Nanobody variants against a Bacillota nucleotidyltransferase domain

A lone histidine sits among acidic and hydrophobic side chains at the binding site of our target, a nucleotidyltransferase domain-containing protein from Bacillota. The binder is a nanobody of 123 residues.

Target sequence: MKFGISGDTLSIIISTLREFAEIKKASVFGSRALGNYKNGSDIDLVVFGPEVTTEIINLLSIKLNEELSLPYYFDVIHYETLDSKELKEHVDTFAKGFYP

Starting binder: EVQLLESGGGEVQPGGSLRLSCAASGFTSGKDISSWYRQAPGKQREWVSVIFDPGAPAYAESVKGRFTISRDNAKNTLYLQMSSLRAEDTAVYYCVRIVLIREGYVVTPSSYWGQGTLVTVKP

Co-folded model of the target and the binder:
Amino acid sequence: MKFGISGDTLSIIISTLREFAEIKKASVFGSRALGNYKNGSDIDLVVFGPEVTTEIINLLSIKLNEELSLPYYFDVIHYETLDSKELKEHVDTFAKGFYP
Amino acid sequence: EVQLLESGGGEVQPGGSLRLSCAASGFTSGKDISSWYRQAPGKQREWVSVIFDPGAPAYAESVKGRFTISRDNAKNTLYLQMSSLRAEDTAVYYCVRIVLIREGYVVTPSSYWGQGTLVTVKP
Repeated sequence: MKFGISGDTLSIIISTLREFAEIKKASVFGSRALGNYKNGSDIDLVVFGPEVTTEIINLLSIKLNEELSLPYYFDVIHYETLDSKELKEHVDTFAKGFYP
Repeated sequence: EVQLLESGGGEVQPGGSLRLSCAASGFTSGKDISSWYRQAPGKQREWVSVIFDPGAPAYAESVKGRFTISRDNAKNTLYLQMSSLRAEDTAVYYCVRIVLIREGYVVTPSSYWGQGTLVTVKP
């Protein structure tokens, strides 16, 4: 179990990310990256790739939140288009890579 | 419209304690990341502590064991309890809140800063 996420669930997330060639890397951020999450915590994902579009983020989010019947709510952000300096710093400091 | 107001700063002797508060008004919906930053005269602003909800807090190494961050969600107030204060803790302390706003599946972060409260630890 990694980030409080079962190996089976993590494998499904990775397989889903692999469907999008534009996504080059992905990391977990927030409480799951720090190891201080609770059972009800969202899964906060940051994806990396200069060609990742809003459409790709939307499609990924629909798959993770709706189609795959996973027992988590996912927040998905794209690193290269973050406007928040503070969130970018948080990601740079605390995010933990898990994909590829 | 979100406003953050810090309070609780002042002068203190080395080894002393202060509690900083940060009241938020114009309440925003959505998940947030609540932090304290500080800036000493002539230095770059540095991260001090962060708390997630839900989740346990994290601290910069320079303040671990001396500072405690907490939230009161009913009062929409962030706290920083500072103890065993040292001269190097002298700084303007800023409350920062990053709100993740969801519109459908689009997540947009917005950052809010307070104006700061001065903490002076006398030499």

Every structure and outcome here comes from computation, and none is confirmed by experiment. Numbering runs sequentially along each chain, without an antibody scheme.

The histidine is target H90, in a helical stretch with E86, L87, E89 and F94. Elsewhere the target offers an acidic cluster (D42, D44, D75) and a polar loop from N36 to S41. Each round mutates the running best, initially the starting binder, and is judged against it.

Round 1. Q: Binder A56, in CDR2, rests against target N36 and hydrogen-bonds to it through the backbone. Might A56T make a weaker binder? A: Not weaker, just equivalent in the prediction. Threonine keeps the packing without the hydrogen bonds, while binder I33 meets target H90, perhaps in compensation. Alanine stays.

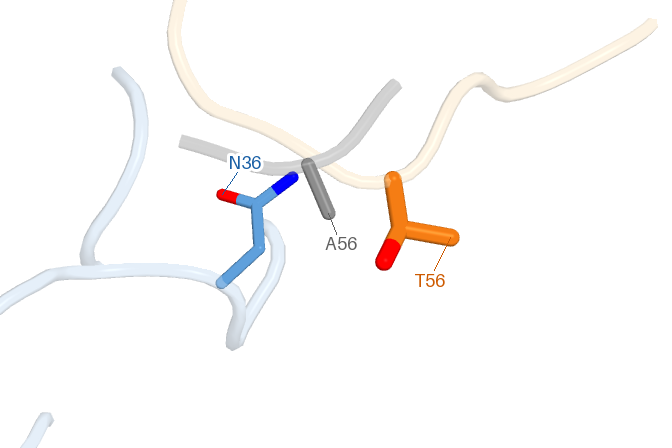
A56T beside target N36, with the old side chain in gray, the new one in orange and the target in blue. These views use one predicted model apiece and draw its polar contacts as dashes; only those that persist from model to model count as bonds in the text.

Round 2. Q: Binder G104, in CDR3, has no steady partner on the target. If you order G104A, should you expect better or worse binding? A: Neither; it is predicted to be about the same. The added methyl only grazes target Y73, probably too lightly to matter, and glycine stays.

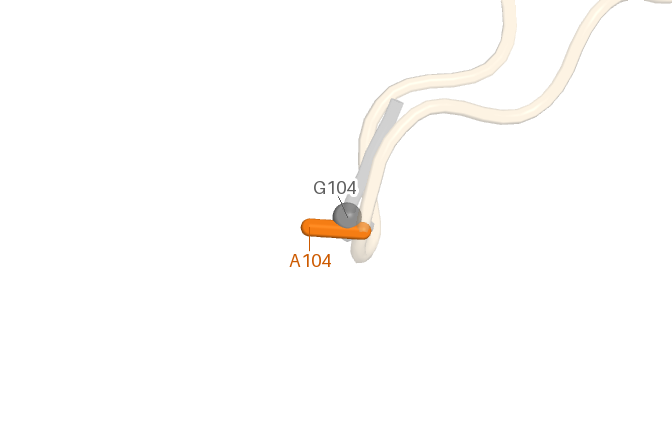
G104A, with no target residue near enough to be drawn.

Round 3. Q: Binder S111, in CDR3, hydrogen-bonds to target S84 and E86. Does S111R weaken or strengthen binding? A: It greatly weakens predicted binding and is dropped. No reliable pose emerges, so we cannot read new contacts. Arginine may sound suited to a glutamate, but it plausibly lacks room where the small hydroxyl fits.

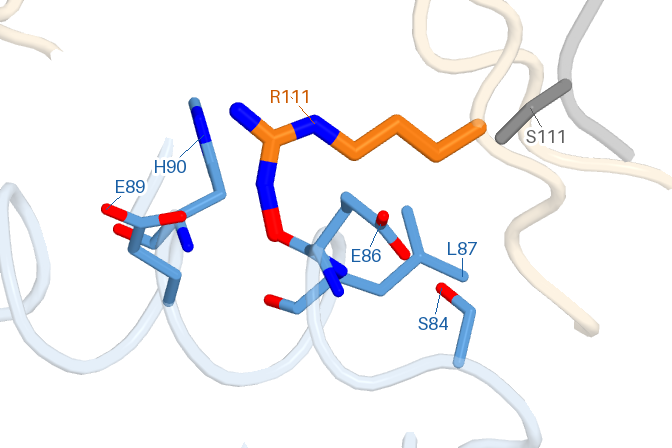
S111R with target S84, E86, L87, E89 and H90.

Round 4. Q: Return to binder A56 and its packing and backbone bonds with target N36. Does A56L retain, exceed or fall short of the binding of the running best? A: It retains it, as modelled, and is not adopted. Like threonine, leucine lies against target N36 without the hydrogen bonds, and binder I33 reaches target H90. Extra bulk here seems tolerated but unrewarded.

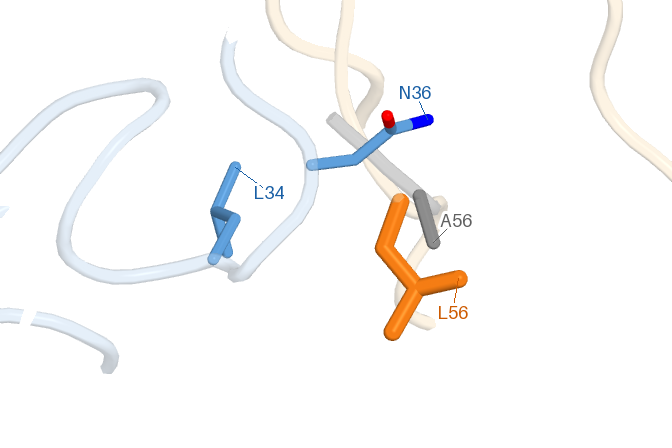
A56L near target L34 and N36, with the old binder laid onto the new pose.

Round 5. Q: Binder P54, in CDR2, leans on target S41. Would you say P54D favours or disfavours binding? A: It favours predicted binding and gives a new running best. Aspartate hydrogen-bonds to target S31 and S41, and a backbone hydrogen bond forms with target K38. Proline has neither a polar side chain nor a backbone NH, so aspartate probably suits this polar surface better. The gain comes even though binder D53 now lies near the like charge of target D42.

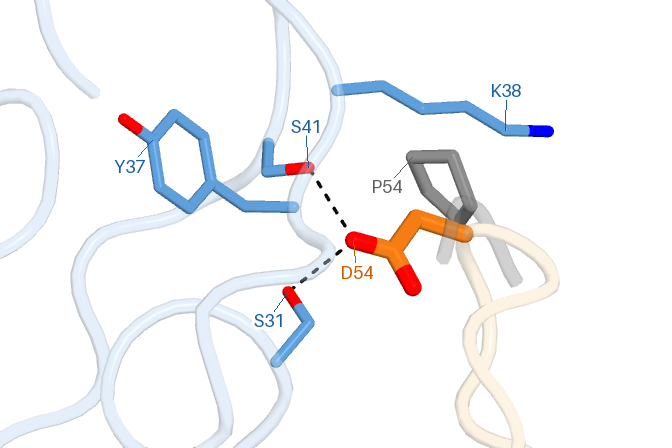
P54D with target S31, Y37, K38 and S41.

Round 6. Q: Binder P57 makes a backbone hydrogen bond with target N36. Can you tell me whether P57T weakens the binder? A: It does not; the two are computed to be equivalent. Threonine only brushes target L34 and N36, but binder D53 is no longer close to target D42, which may offset the lost bond. Proline stays.

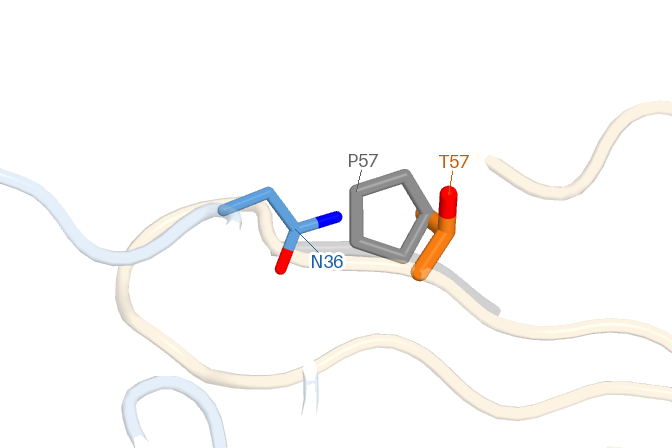
P57T beside target N36.

Round 7. Q: Binder F52 lies against target G30, L34 and H90, while binder D54 bonds to target S31, S41 and K38. Would an order for F52Y+D54S buy better or worse binding? A: Neither, by prediction, so the running best stands. Tyrosine keeps the ring packing and hydrogen-bonds to target H90 and the G30 backbone, whereas serine makes only faint contact. A gain at 52 may cancel a loss at 54, though neither mutation is tested alone.

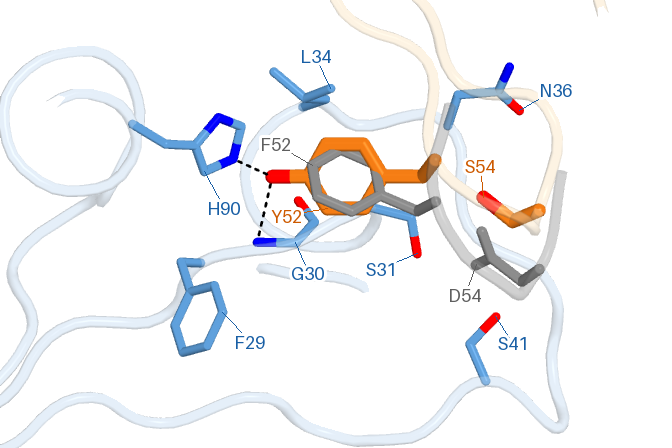
F52Y+D54S with target F29, G30, S31, L34, N36, S41 and H90.

Round 8. Q: Binder S34, in CDR1, has no steady target contact, and binder P109, in CDR3, sits against target L82, S84 and L87. Does S34D+P109S weaken or strengthen binding? A: It strengthens modelled binding, and both mutations carry forward. The aspartate has no steady partner either, and the serine only skims target L82, D83, S84 and L87. Meanwhile target H90 trades its contact with binder F52 for packing with binder W47 and V50 and a hydrogen bond with binder S35. That resettling may explain the gain, but we cannot credit either mutation alone.

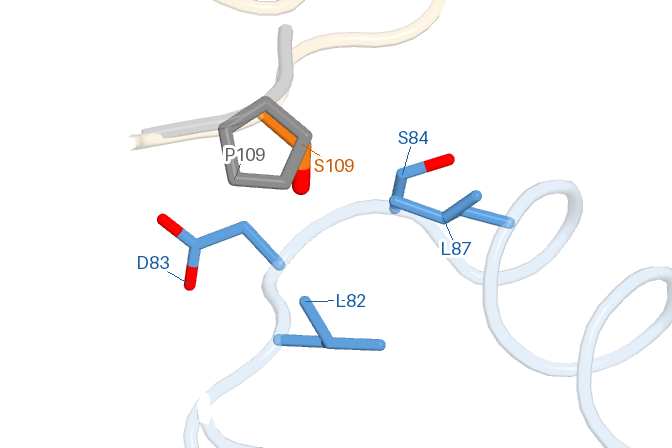
P109S with target L82, D83, S84 and L87.

Round 9. Q: Binder D54 holds target S31, S41 and K38 through hydrogen bonds. Does D54Y retain, exceed or fall short of the running best? A: It falls short in predicted binding, so aspartate stays. Tyrosine lies against target K38, and the hydrogen bonds disappear. A large ring is apparently a poor substitute for a compact acceptor between the serines.

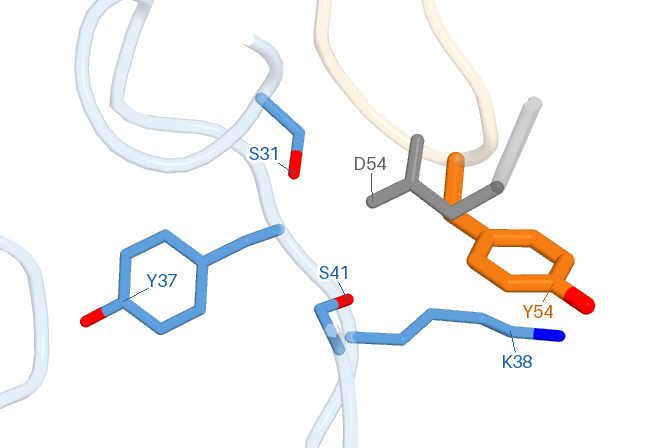
D54Y with target S31, Y37, K38 and S41.

Round 10. Q: Binder F52 covers target G30 and L34, and binder I98, in CDR3, presses on target E86 and L87. Does F52S+I98T favour or disfavour binding? A: It disfavours binding in the model and is set aside. Serine touches target S31 instead, and threonine hardly reaches target S84, E86 and L87. Lost hydrophobic packing is the likely cost, with each position's share unknown.

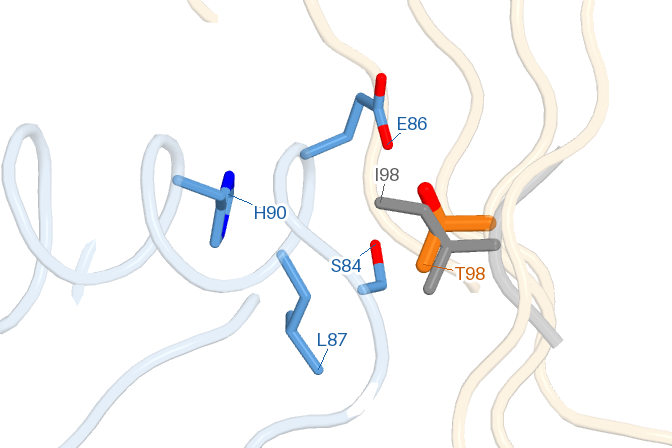
I98T with target S84, E86, L87 and H90.

Round 11. Q: Binder K31, in CDR1, forms salt bridges with target D42, D44 and D75, and binder D54 bonds to target S31, S41 and K38. Might K31Y+D54Q be a weaker binder? A: Yes, it is predicted to be weaker and is not kept. Tyrosine touches and hydrogen-bonds to target D44 but brings no positive charge to the cluster. Glutamine merely rests on target S41. Either loss could account for the decline.

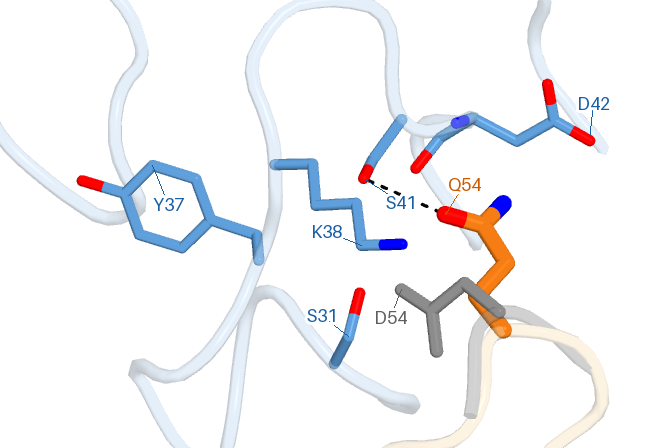
D54Q with target S31, Y37, K38, S41 and D42.

Round 12. Q: Binder S35 hydrogen-bonds to target H90. Suppose you are deciding whether to order S35Q: does it bind better or worse? A: Neither; expected binding is about the same, and serine stays. Glutamine gives up the bond and just grazes target E86. Target H90 exchanges binder W47 and V50 for binder F52, suggesting it can be accommodated in more than one way.

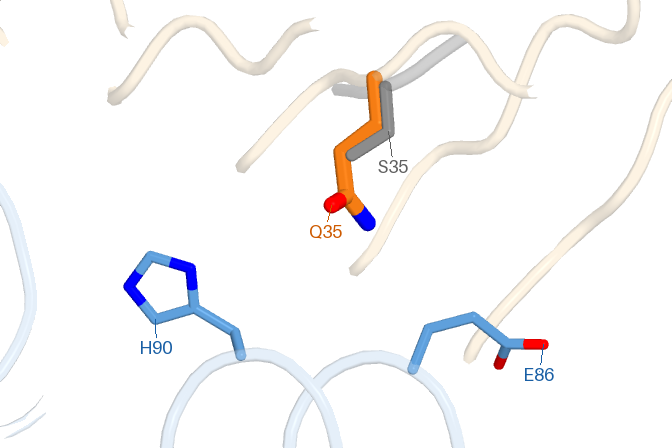
S35Q with target E86 and H90.

Round 13. Q: Binder A56 contacts target S31 and N36, and binder A58 nestles against target L34 and F94. Does A56N+A58L weaken or strengthen binding? A: It weakens computed binding, so both alanines stay. Both positions keep their partners, and asparagine even adds a hydrogen bond to the target N36 backbone, so the contacts do not explain the result. Since 56 tolerates threonine and leucine, crowding at 58 is a reasonable but untested guess.

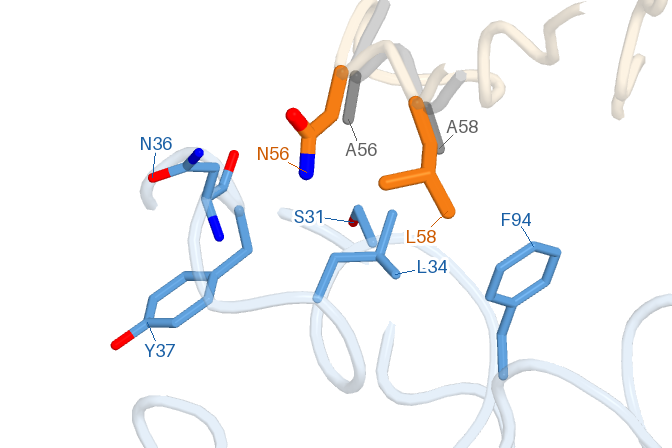
A56N+A58L with target S31, L34, N36, Y37 and F94.

Round 14. Q: In CDR3, binder V96 lightly touches target E86, while binder R102 forms salt bridges with target D42 and D75 and lies against target Y73. Does V96R+R102N retain, exceed or fall short of the running best? A: It falls far short in the prediction and is discarded. No pose is dependable enough to inspect. Removing a positive charge from the acidic cluster could be responsible, as could forcing a long arginine into a valine's space.

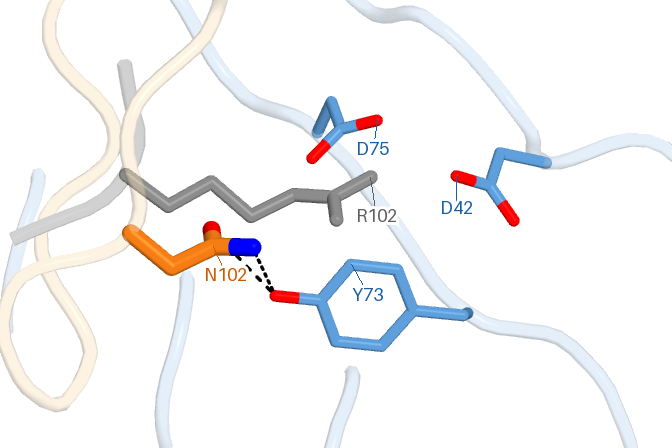
R102N with target D42, Y73 and D75.

Round 15. Q: Binder S35 hydrogen-bonds to target H90, and binder V50 sits against the same ring. Would you say S35Q+V50H favours or disfavours binding? A: It disfavours predicted binding, and the running best holds. Glutamine again grazes target E86, the new histidine meets target F94, and binder F52 replaces W47 against target H90. Because S35Q alone is neutral, suspicion falls on V50H, at least in this pairing. A larger polar ring may fit poorly in place of valine.

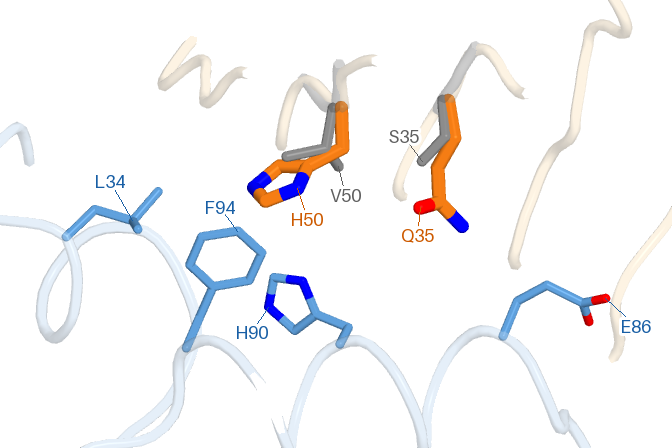
S35Q+V50H with target L34, E86, H90 and F94.

Round 16. Q: Binder V107, in CDR3, rests on target I77. Can you tell me whether V107I makes a weaker binder? A: Not weaker; it is predicted to be stronger, in fact, and becomes the running best. Isoleucine keeps target I77 and also reaches target D75. Its extra carbon probably fills space along this strand while preserving valine's branched shape.

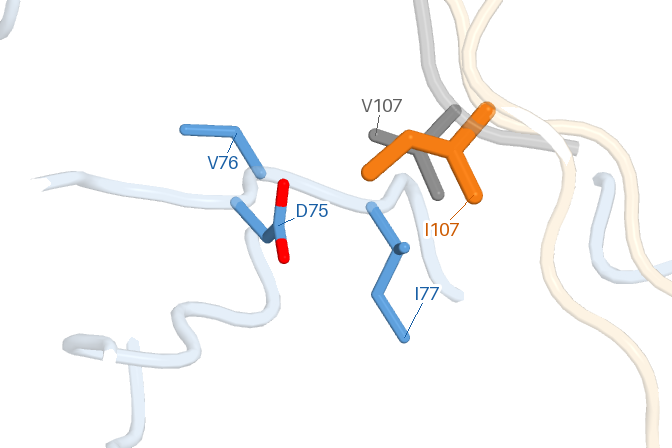
V107I with target D75, V76 and I77.

Round 17. Q: Binder P57 still has its backbone hydrogen bond with target N36. If you order P57T on this background, is binding better or worse? A: Neither; it is again computed to be about the same, and proline stays. This time threonine preserves the bond. Both tests suggest that swapping these side chains matters little.

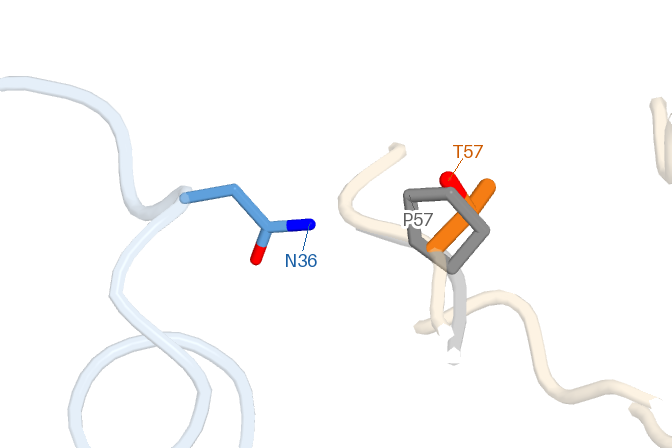
P57T next to target N36.

Round 18. Q: Binder S35 bonds to target H90, and binder I107 spans target D75 and I77. Does S35R+I107V weaken or strengthen binding? A: It sharply weakens predicted binding and is dropped. Arginine still hydrogen-bonds to target H90, but binder W47 and V50 lose that ring to F52, and binder A58 leaves target L34. Valine loses target D75. Undoing V107I presumably costs something, and arginine's bulk or charge may add the rest, since a similar shift around target H90 is harmless with glutamine.

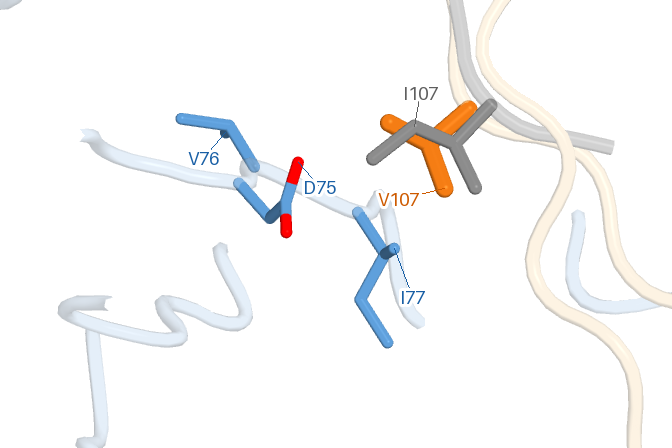
I107V with target D75, V76 and I77.

The overall best is the design from round 16, carrying S34D+P54D+V107I+P109S. It ranks far above the start in predicted binding, and its interface is modelled with confidence.

Final binder: EVQLLESGGGEVQPGGSLRLSCAASGFTSGKDIDSWYRQAPGKQREWVSVIFDDGAPAYAESVKGRFTISRDNAKNTLYLQMSSLRAEDTAVYYCVRIVLIREGYVITSSSYWGQGTLVTVKP

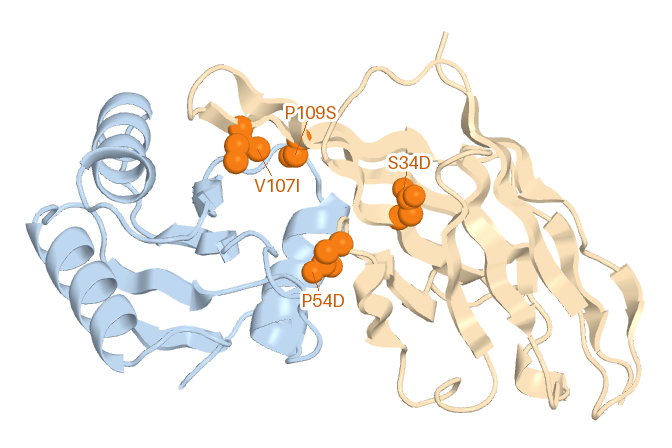
The whole final complex, with the target in pale blue, the binder in pale orange and the side chains that differ from the start as orange spheres.

So what does this target want? At its acidic cluster, the predictions favour positive side chains, supplied by binder K31 and R102, although each is replaced only alongside another mutation. Between target S31 and S41 they favour a short hydrogen-bond acceptor, binder D54, over proline or tyrosine. Against target D75 and I77 they prefer isoleucine to valine at binder 107.

Near target S84 and E86, the favoured design uses small hydroxyl side chains: binder S111, and S109, which arrives together with D34 and in the final model bonds to the backbone of target D83 and S84. Binder W47, V50, F52, A58 and I98 provide hydrophobic cover for target L34, L87, H90 and F94. Binder Y37, Y105 and W113 hydrogen-bond to target E89, E66 and E86 respectively, though no round tests them.

The substitutions tried singly at binder 35, 56, 57 and 104 change little. The predictions argue against arginine at 111 and, less certainly because the mutations come in pairs, against arginine at 35 or 96, bulkier residues at 50 or 58, shrinking 52 and 98 together, and removing the positive charges that face the target's aspartates.